Q: The target is a NIF system FeS cluster assembly NifU C-terminal domain-containing protein from Actinomycetota.

Target sequence: MGAPGDMRSRVENALNKVRPALKADGGDARVVECDEEKGKVSIEMLGACGGCPLSQLDFAYAIESLIRREVPEVRDIVAV

Starting antibody Fv, numbered sequentially along its heavy chain (HC) and light chain (LC): VH: EVQLVQSGAEVKKPGSSVKVSCKASGYYIELFRLHWVRQAPGQGLEWIGEIVVYSDSTKYNQKFKDRATLTVDKSTSTAYMELSSLRSEDTAVYYCARGSFSAGPRVLSVWGQGTLVTVSS VL: DIQMTQSPSSVSASVGDRVTITCKASQSISNYLAWYQQKPGKSPKLLIYKANNLQSGVPSRFSDSGSGTDFTLTISSLQPEDFATYFCQQYYSLPLTFGGGTKVEIK

Predicted starting complex, target first:
Amino acid sequence: MGAPGDMRSRVENALNKVRPALKADGGDARVVECDEEKGKVSIEMLGACGGCPLSQLDFAYAIESLIRREVPEVRDIVAV
Amino acid sequence: EVQLVQSGAEVKKPGSSVKVSCKASGYYIELFRLHWVRQAPGQGLEWIGEIVVYSDSTKYNQKFKDRATLTVDKSTSTAYMELSSLRSEDTAVYYCARGSFSAGPRVLSVWGQGTLVTVSS
Amino acid sequence: DIQMTQSPSSVSASVGDRVTITCKASQSISNYLAWYQQKPGKSPKLLIYKANNLQSGVPSRFSDSGSGTDFTLTISSLQPEDFATYFCQQYYSLPLTFGGGTKVEIK
């Protein structure tokens, strides 16, 4: 059953499920931009390891997988 | 709360295998790498390997490459480390540990409570 | 593999003392060093990462200095809860490797 509301709201709801773990590590994540037409979401990762490209890739792929399962219309997630 | 809870202590005979479980709670297990580290009695820490959970990609310390297997059951949020061909020098406490978002995927910010594996005849 | 050498192996100290622990890498690891605290019967607890970044909830009396090959963990004023074994860890390259540990004991 899909969550009520627009795509941005449902992505925010999905991110809220993971925020406690990110905040425990001193980080956070938020939706910066949402293109419902293309199914593209831009997410800003706050407090991520600076200069750690491996960390950025791991997070982007893992979050994309989780959000796409929860918000099926999302096809692409970009870290900004 | 973010937690890693491991299976109980095991007593094994030489030549057998052990499979230690590590159940993640309080977060989606696919978000972070999991690592396995062991500590022989009175000794330091030794890294066994890591698994990138969303892709099941693994890397191992060469010392364990042919004997250790890391897996994850994503449906139960449970990671496993299997060590085969056990010897007495494998007696140790085995830990699972999770990477960090802010510190990086190979800094171990959350640890399980440890599982004592004793190998004796 | 990058070997991590810690010294001393143990130190006896009193509450309020300044304690220093050194960690030396066999080659440069830039600043990719973490410190862990381990109490008897417990799992390690992350204290410091990337040489001098305190993990959330770790008291400011813990600090690190150094880069490259030589690193020093300092406890500026030892508290009763700081009696434990301390390990450094490099994460510059695989395999991840740890120092041999330094036990801080009550004098």
């Amino acid at each position: 059953m899909g969550a009520p509301g627009d795509m941005r709201s449902r992505v925010e709801n999905a991110l809220n499920k993971v925020r406690p773990a990110l905040k425990a590590d001193g980080g956070d994540a938020r939706v910066v931009e949402c293109d419902e037409e293309k199914g593209k979401v831009s997410i800003e990762m706050l407090g991520a390891c600076g200069g750690c490209p491996l960390s950025q890739l791991d997070f982007a792929y893992a979050i994309e997988s989780l959000i796409r399962r929860e918000v099926p219309e999302v096809r692409d997630i970009v870290a900004v | 709360e973010v937690q890693l809870v491991q299976s109980g202590a095991e007593v094994k005979k030489p030549g057998s295998s052990v499979k230690v479980s590590c159940k993640a709670s309080g977060y989606y297990i696919e978000l972070f790498r999991l690592h396995w580290v062991r500590q022989a009695p009175g000794q330091g820490l030794e890294w066994i390997g890591e698994i990138v959970v969303y892709s099941d990609s693994t890397k191992y310390n060469q010392k364990f490459k042919d004997r250790a297997t890391l897996t994850v059951d994503k449906s139960t949020s449970t990671a496993y480390m299997e060590l085969s061909s056990l010897r007495s020098e494998d007696t140790a406490v085995y830990y699972c540990a999770r990477g960090s978002f802010s510190a990086g995927p190979r800094v171990l910010s959350v640890w399980g409570q440890g599982t004592l594996v004793t190998v004796s005849s | 593999d990058i070997q991590m050498t810690q010294s001393p192996s143990s130190v006896s100290a009193s509450v309020g003392d300044r304690v220093t622990i050194t960690c030396k890498a066999s080659q440069s690891i830039s600043n990719y060093l973490a410190w862990y605290q381990q109490k008897p019967g417990k799992s390690p607890k992350l204290l410091i990462y990337k040489a001098n970044n305190l993990q959330s909830g770790v008291p400011s009396r813990f600090s690190d200095s150094g880069s490259g090959t030589d690193f020093t963990l300092t406890i500026s004023s030892l508290q009763p809860e700081d009696f434990a074994t301390y390990f450094c860890q490099q994460y510059y390259s695989l395999p991840l490797t740890f120092g041999g540990g330094t036990k801080v004991e009550i004098k």

A: The structures and binding changes discussed here are all computed, not measured.

Q: Which way does affinity for the target move with HC F101I?

A: Sharply downward, by prediction. In the parent, here the starting design, this CDR-H3 phenylalanine nestles among target L22, D25, G27, M45, G47, A48 and F59, while its backbone hydrogen-bonds to D25 and C49. The isoleucine variant cannot be placed reliably. A smaller, branched side chain probably cannot fill the space the flat ring occupies.

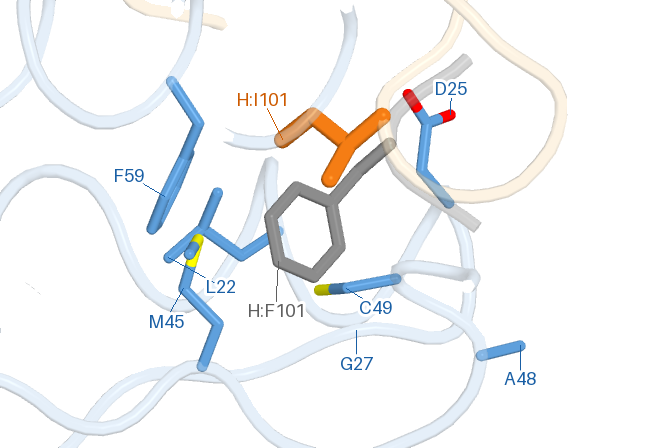
HC F101I near target L22, D25, M45 and F59, with the old side chain in gray, the new one in orange and target residues in blue. Dashes in these pictures mark polar contacts in a single prediction; some don't hold up in repeat predictions, and the text doesn't count them.

Q: Is the LC Y32V variant expected to keep, gain or lose binding?

A: It is likely to keep it. This CDR-L1 tyrosine only grazes target G51, and valine makes no lasting contact, so there seems little to lose. Elsewhere, HC L31 gains packing against target F59, and HC S102 loses a backbone hydrogen bond with target C49. With no net gain, the parent stays.

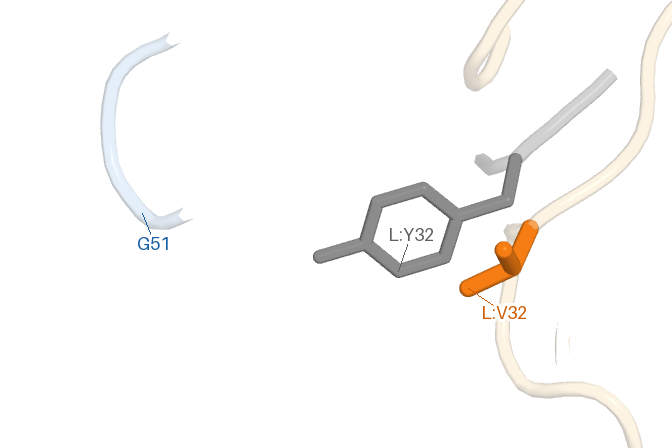
LC Y32V beside target G51.

Q: Assuming the HC E30T variant were built, would it beat the parent at binding?

A: Probably not; it is predicted to fall short. The CDR-H1 glutamate forms a salt bridge with target R69. Threonine is shorter and uncharged, so losing that pairing is the likely cause, though the variant's own contacts are uncertain.

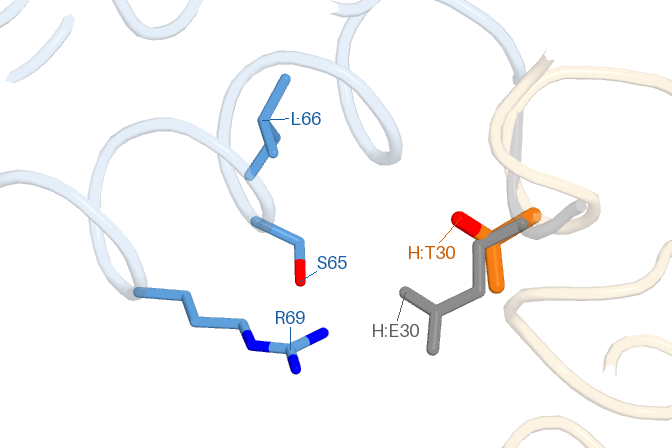
HC E30T with target S65, L66 and R69.

Q: Evaluate HC F101L: better binder, worse binder, or equivalent?

A: A far worse binder in the prediction, with no dependable binding geometry. Leucine is hydrophobic and branches farther from the backbone than isoleucine, yet it also fails to replace the ring. The pocket around target L22, M45 and F59 appears to need size and flatness as well as nonpolar surface.

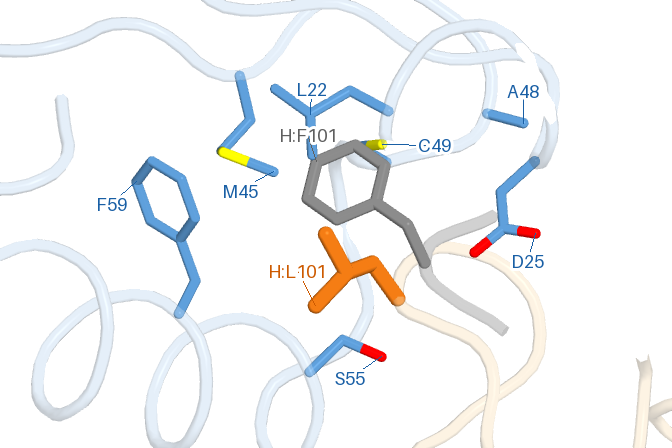
HC F101L among target L22, D25, M45 and F59.

Q: Suppose HC Y28M were introduced. What would happen to binding?

A: It is expected to weaken. This CDR-H1 tyrosine lies against target K17, V18 and L66, and the model cannot settle where the methionine variant sits. A slim, flexible chain may cover that helical surface less well than a broad, rigid ring.

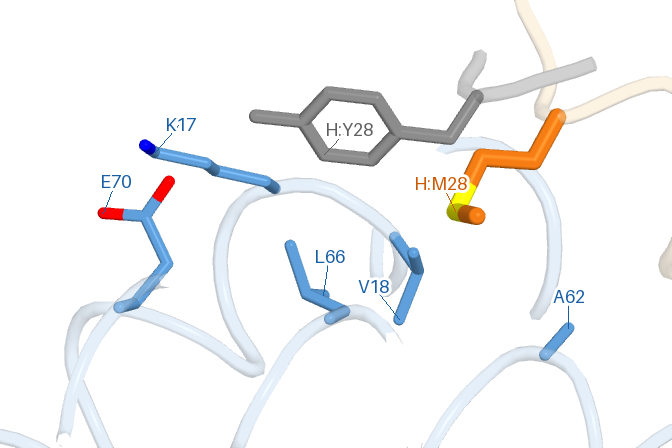
HC Y28M near target K17, V18 and L66.

Q: How does HC R106G affect the thermodynamic favorability of binding?

A: It goes up in the model, and this variant becomes the parent. Arginine and glycine alike only brush target L54 from this CDR-H3 position, so the contact changes lie elsewhere. HC L31 gains packing against target L22 and F59, and HC R33 gains a hydrogen bond to the backbone of target S55. In exchange, HC S102 loses its backbone bond with target C49, and HC P105 its packing against target S55. Shedding a bulky, charged side chain may let the loops settle differently.

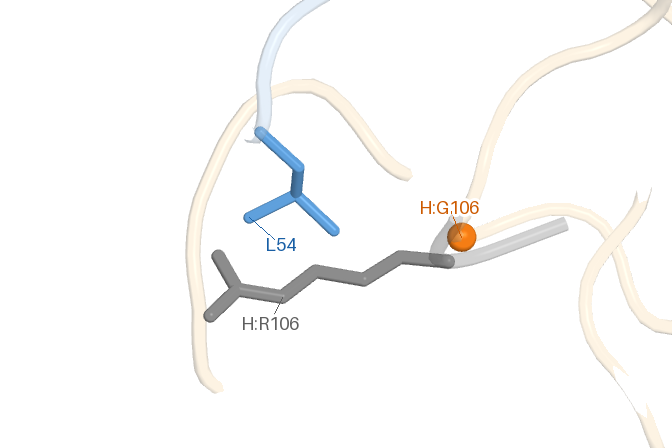
HC R106G beside target L54.

Q: In which direction does affinity move with HC S102E?

A: Predicted affinity drops steeply. The CDR-H3 serine hydrogen-bonds to the backbone of target D25, while the glutamate variant has no trustworthy placement. Glutamate lacks the hydroxyl donor, needs more room and would bring negative charge near an aspartate, any of which could be responsible.

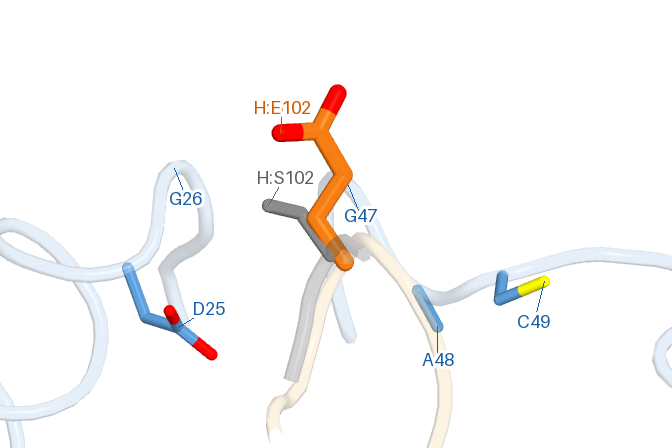
HC S102E with target D25, G26, G47, A48 and C49.

Q: Should HC F101V keep, gain or lose binding?

A: It is likely to lose a great deal. In the current parent the ring still occupies its pocket and also touches target L46. No convincing complex emerges with valine, which is smaller than either leucine or isoleucine and presumably leaves the pocket underfilled too.

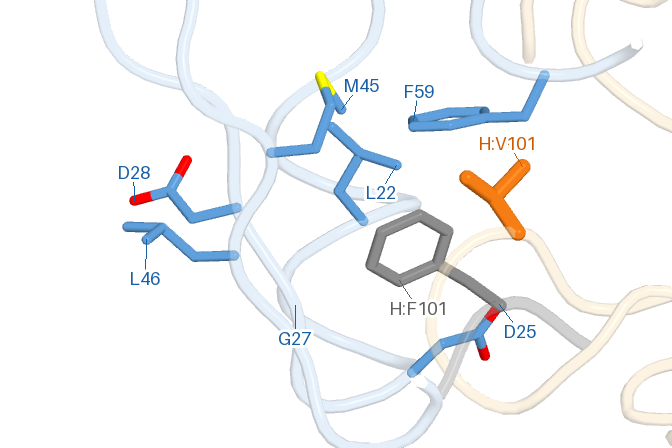
HC F101V among target L22, M45, L46 and F59.

Q: If HC V52A, HC G104S and LC L94S were combined, would the variant beat the parent?

A: Probably not; its computed binding falls far short. HC V52 in CDR-H2 rests against target D58, LC L94 in CDR-L3 rests against target L54, and HC G104 in CDR-H3 skims target C49, C52 and Q56. The new contacts are unresolved. Two mutations remove nonpolar surface and the glycine replacement may crowd its neighbors, but this step cannot apportion the blame.

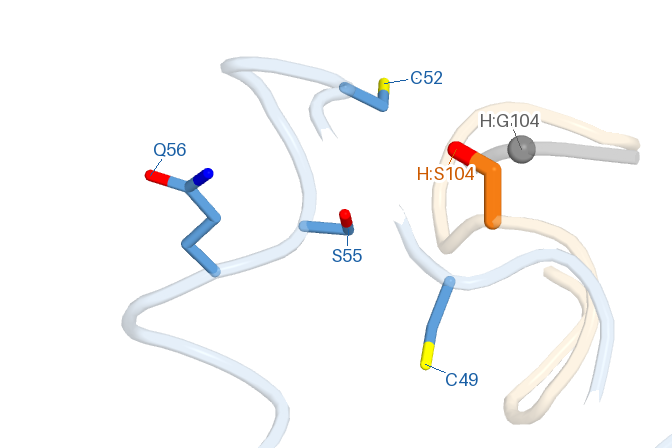
HC G104S near target C49, C52, S55 and Q56.

Q: Evaluate HC Y27F, HC L31D and HC F101L together: better, worse, or equivalent?

A: A much worse predicted binder, and one the model cannot position with confidence. In CDR-H1, HC Y27 hardly reaches target A21, whereas HC L31 sits against target V18, L22, F59 and I63, a hydrophobic patch that should suit aspartate poorly. HC F101L is already damaging alone in the starting design, so the effect of the other two remains unknown.

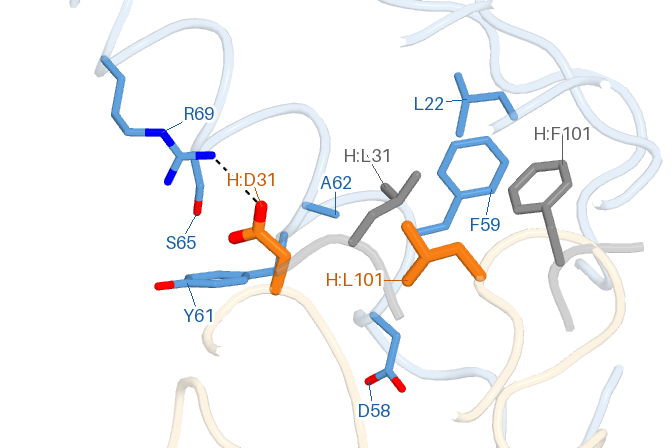
HC F101L and HC L31D with target L22, D58, F59 and A62.

Q: Suppose the binder carried HC F32L. What would become of its binding?

A: It would probably weaken greatly. This CDR-H1 phenylalanine presses against target A21 and F59, and the leucine variant yields no reliable arrangement. Leucine may lack the reach to span both residues, and it cannot offer F59 an aromatic partner.

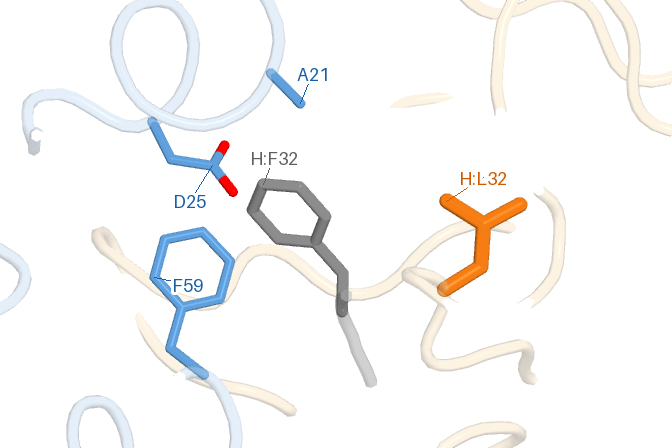
HC F32L near target A21, D25 and F59.

Q: How is the favorability of binding affected by HC V52I, LC Y32V and LC S93R together?

A: It is predicted to rise, and all three pass into the parent. HC I52 keeps the packing against target D58 with a slightly larger side chain. LC Y32, which by this step packs against target C52 and P53 and hydrogen-bonds to the G51 backbone, gives way to a valine that retains only the P53 contact. In CDR-L3, LC R93 grazes target L54 where serine has no stable contact, and neighboring LC Y92 gains packing against target P53. A snugger fit is plausible, but no single mutation can take the credit.

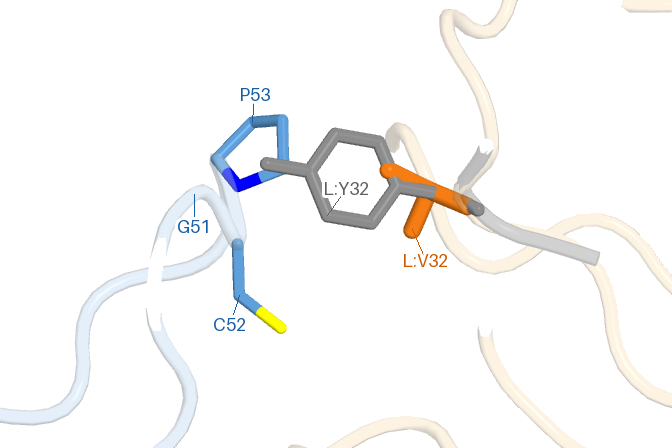
LC Y32V with target G51, C52 and P53.

Q: Where does affinity go with HC E30D?

A: Far downward, according to the model. The salt bridge with target R69 disappears, and aspartate merely skims target A62. A new backbone hydrogen bond from HC F101 to target Q56 does not compensate. Aspartate keeps the charge but is one methylene shorter, so together with the threonine result, this suggests the position needs an acid with enough reach.

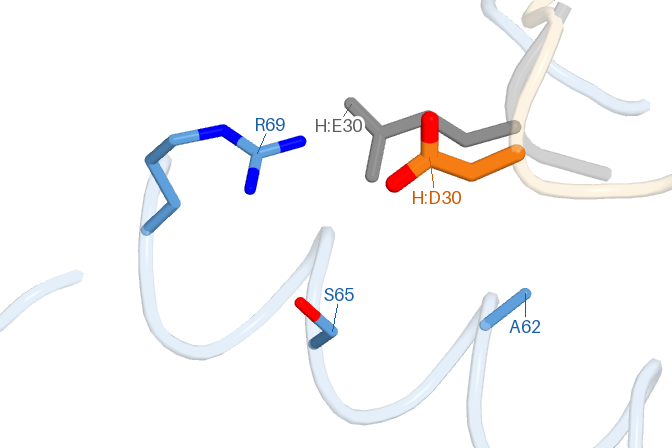
HC E30D near target A62, S65 and R69.

Q: Is LC Y92R expected to keep, gain or lose binding?

A: It is expected to lose heavily. The tyrosine lies against target P53, which arginine scarcely touches. Aromatic rings stack well on proline, and a flexible, charged chain is probably a poor substitute. The losses spread, too: HC R33 gives up its hydrogen bond to the target S55 backbone, HC F101 its packing against target L46, and HC S102 its packing against target G26.

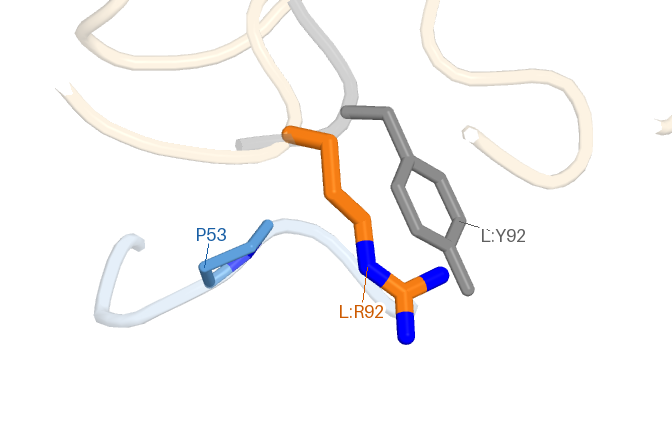
LC Y92R beside target P53.

Q: Assuming the HC S55D variant were built, would it outdo the parent?

A: Most likely, yes; predicted binding improves and the mutation is kept. Neither serine nor aspartate at this CDR-H2 position touches the target consistently, so the contacts do not explain the gain.

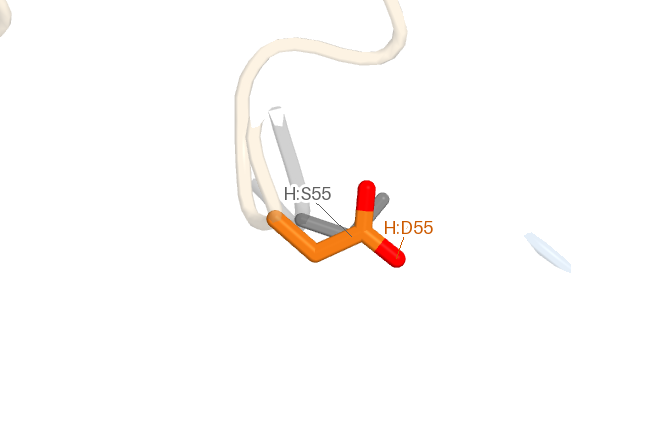
HC S55D, with no target residue close enough to be drawn.

Q: Which design comes out best overall?

A: The one carrying HC V52I, S55D and R106G with LC Y32V and S93R. It is predicted to bind far better than the start, and its interface is modelled with confidence.

Its sequence: VH: EVQLVQSGAEVKKPGSSVKVSCKASGYYIELFRLHWVRQAPGQGLEWIGEIIVYDDSTKYNQKFKDRATLTVDKSTSTAYMELSSLRSEDTAVYYCARGSFSAGPGVLSVWGQGTLVTVSS VL: DIQMTQSPSSVSASVGDRVTITCKASQSISNVLAWYQQKPGKSPKLLIYKANNLQSGVPSRFSDSGSGTDFTLTISSLQPEDFATYFCQQYYRLPLTFGGGTKVEIK

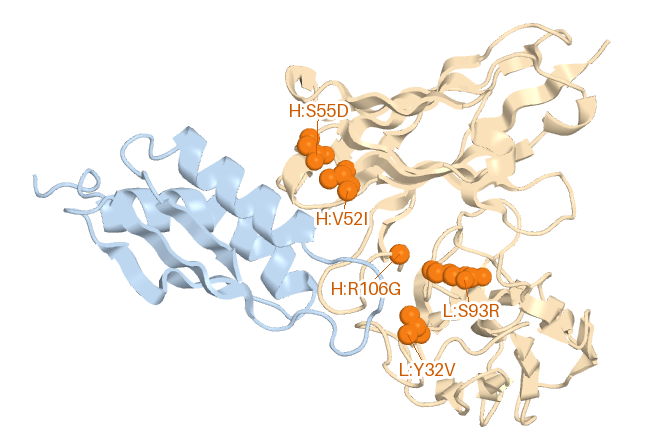
The whole final complex, with the target in pale blue, the binder in pale orange and side chains that differ from the start as orange spheres.

Q: What does this target want from a binder?

A: The predictions favor aromatic rings on its nonpolar surfaces: HC F101 in the pocket lined by target L22, M45 and F59, HC F32 on target A21 and F59, HC Y28 on target K17, V18 and L66, and LC Y92 on target P53. Aliphatic HC L31, HC I52 and LC L94 add packing, though none is varied alone.

Among polar contacts, the predictions favor glutamate at HC 30, long enough to reach target R69, and a small hydrogen-bond donor at HC 102 beside the target D25 backbone. HC R33 and R98 form salt bridges with target D58 and D25 respectively, but no step probes them. Glycine is preferred to arginine at HC 106, and aspartate to serine at HC 55, despite little or no direct contact.

The changes to avoid are replacing those well-packed rings with nonaromatic side chains, shortening HC E30, and putting a long acidic residue next to target D25.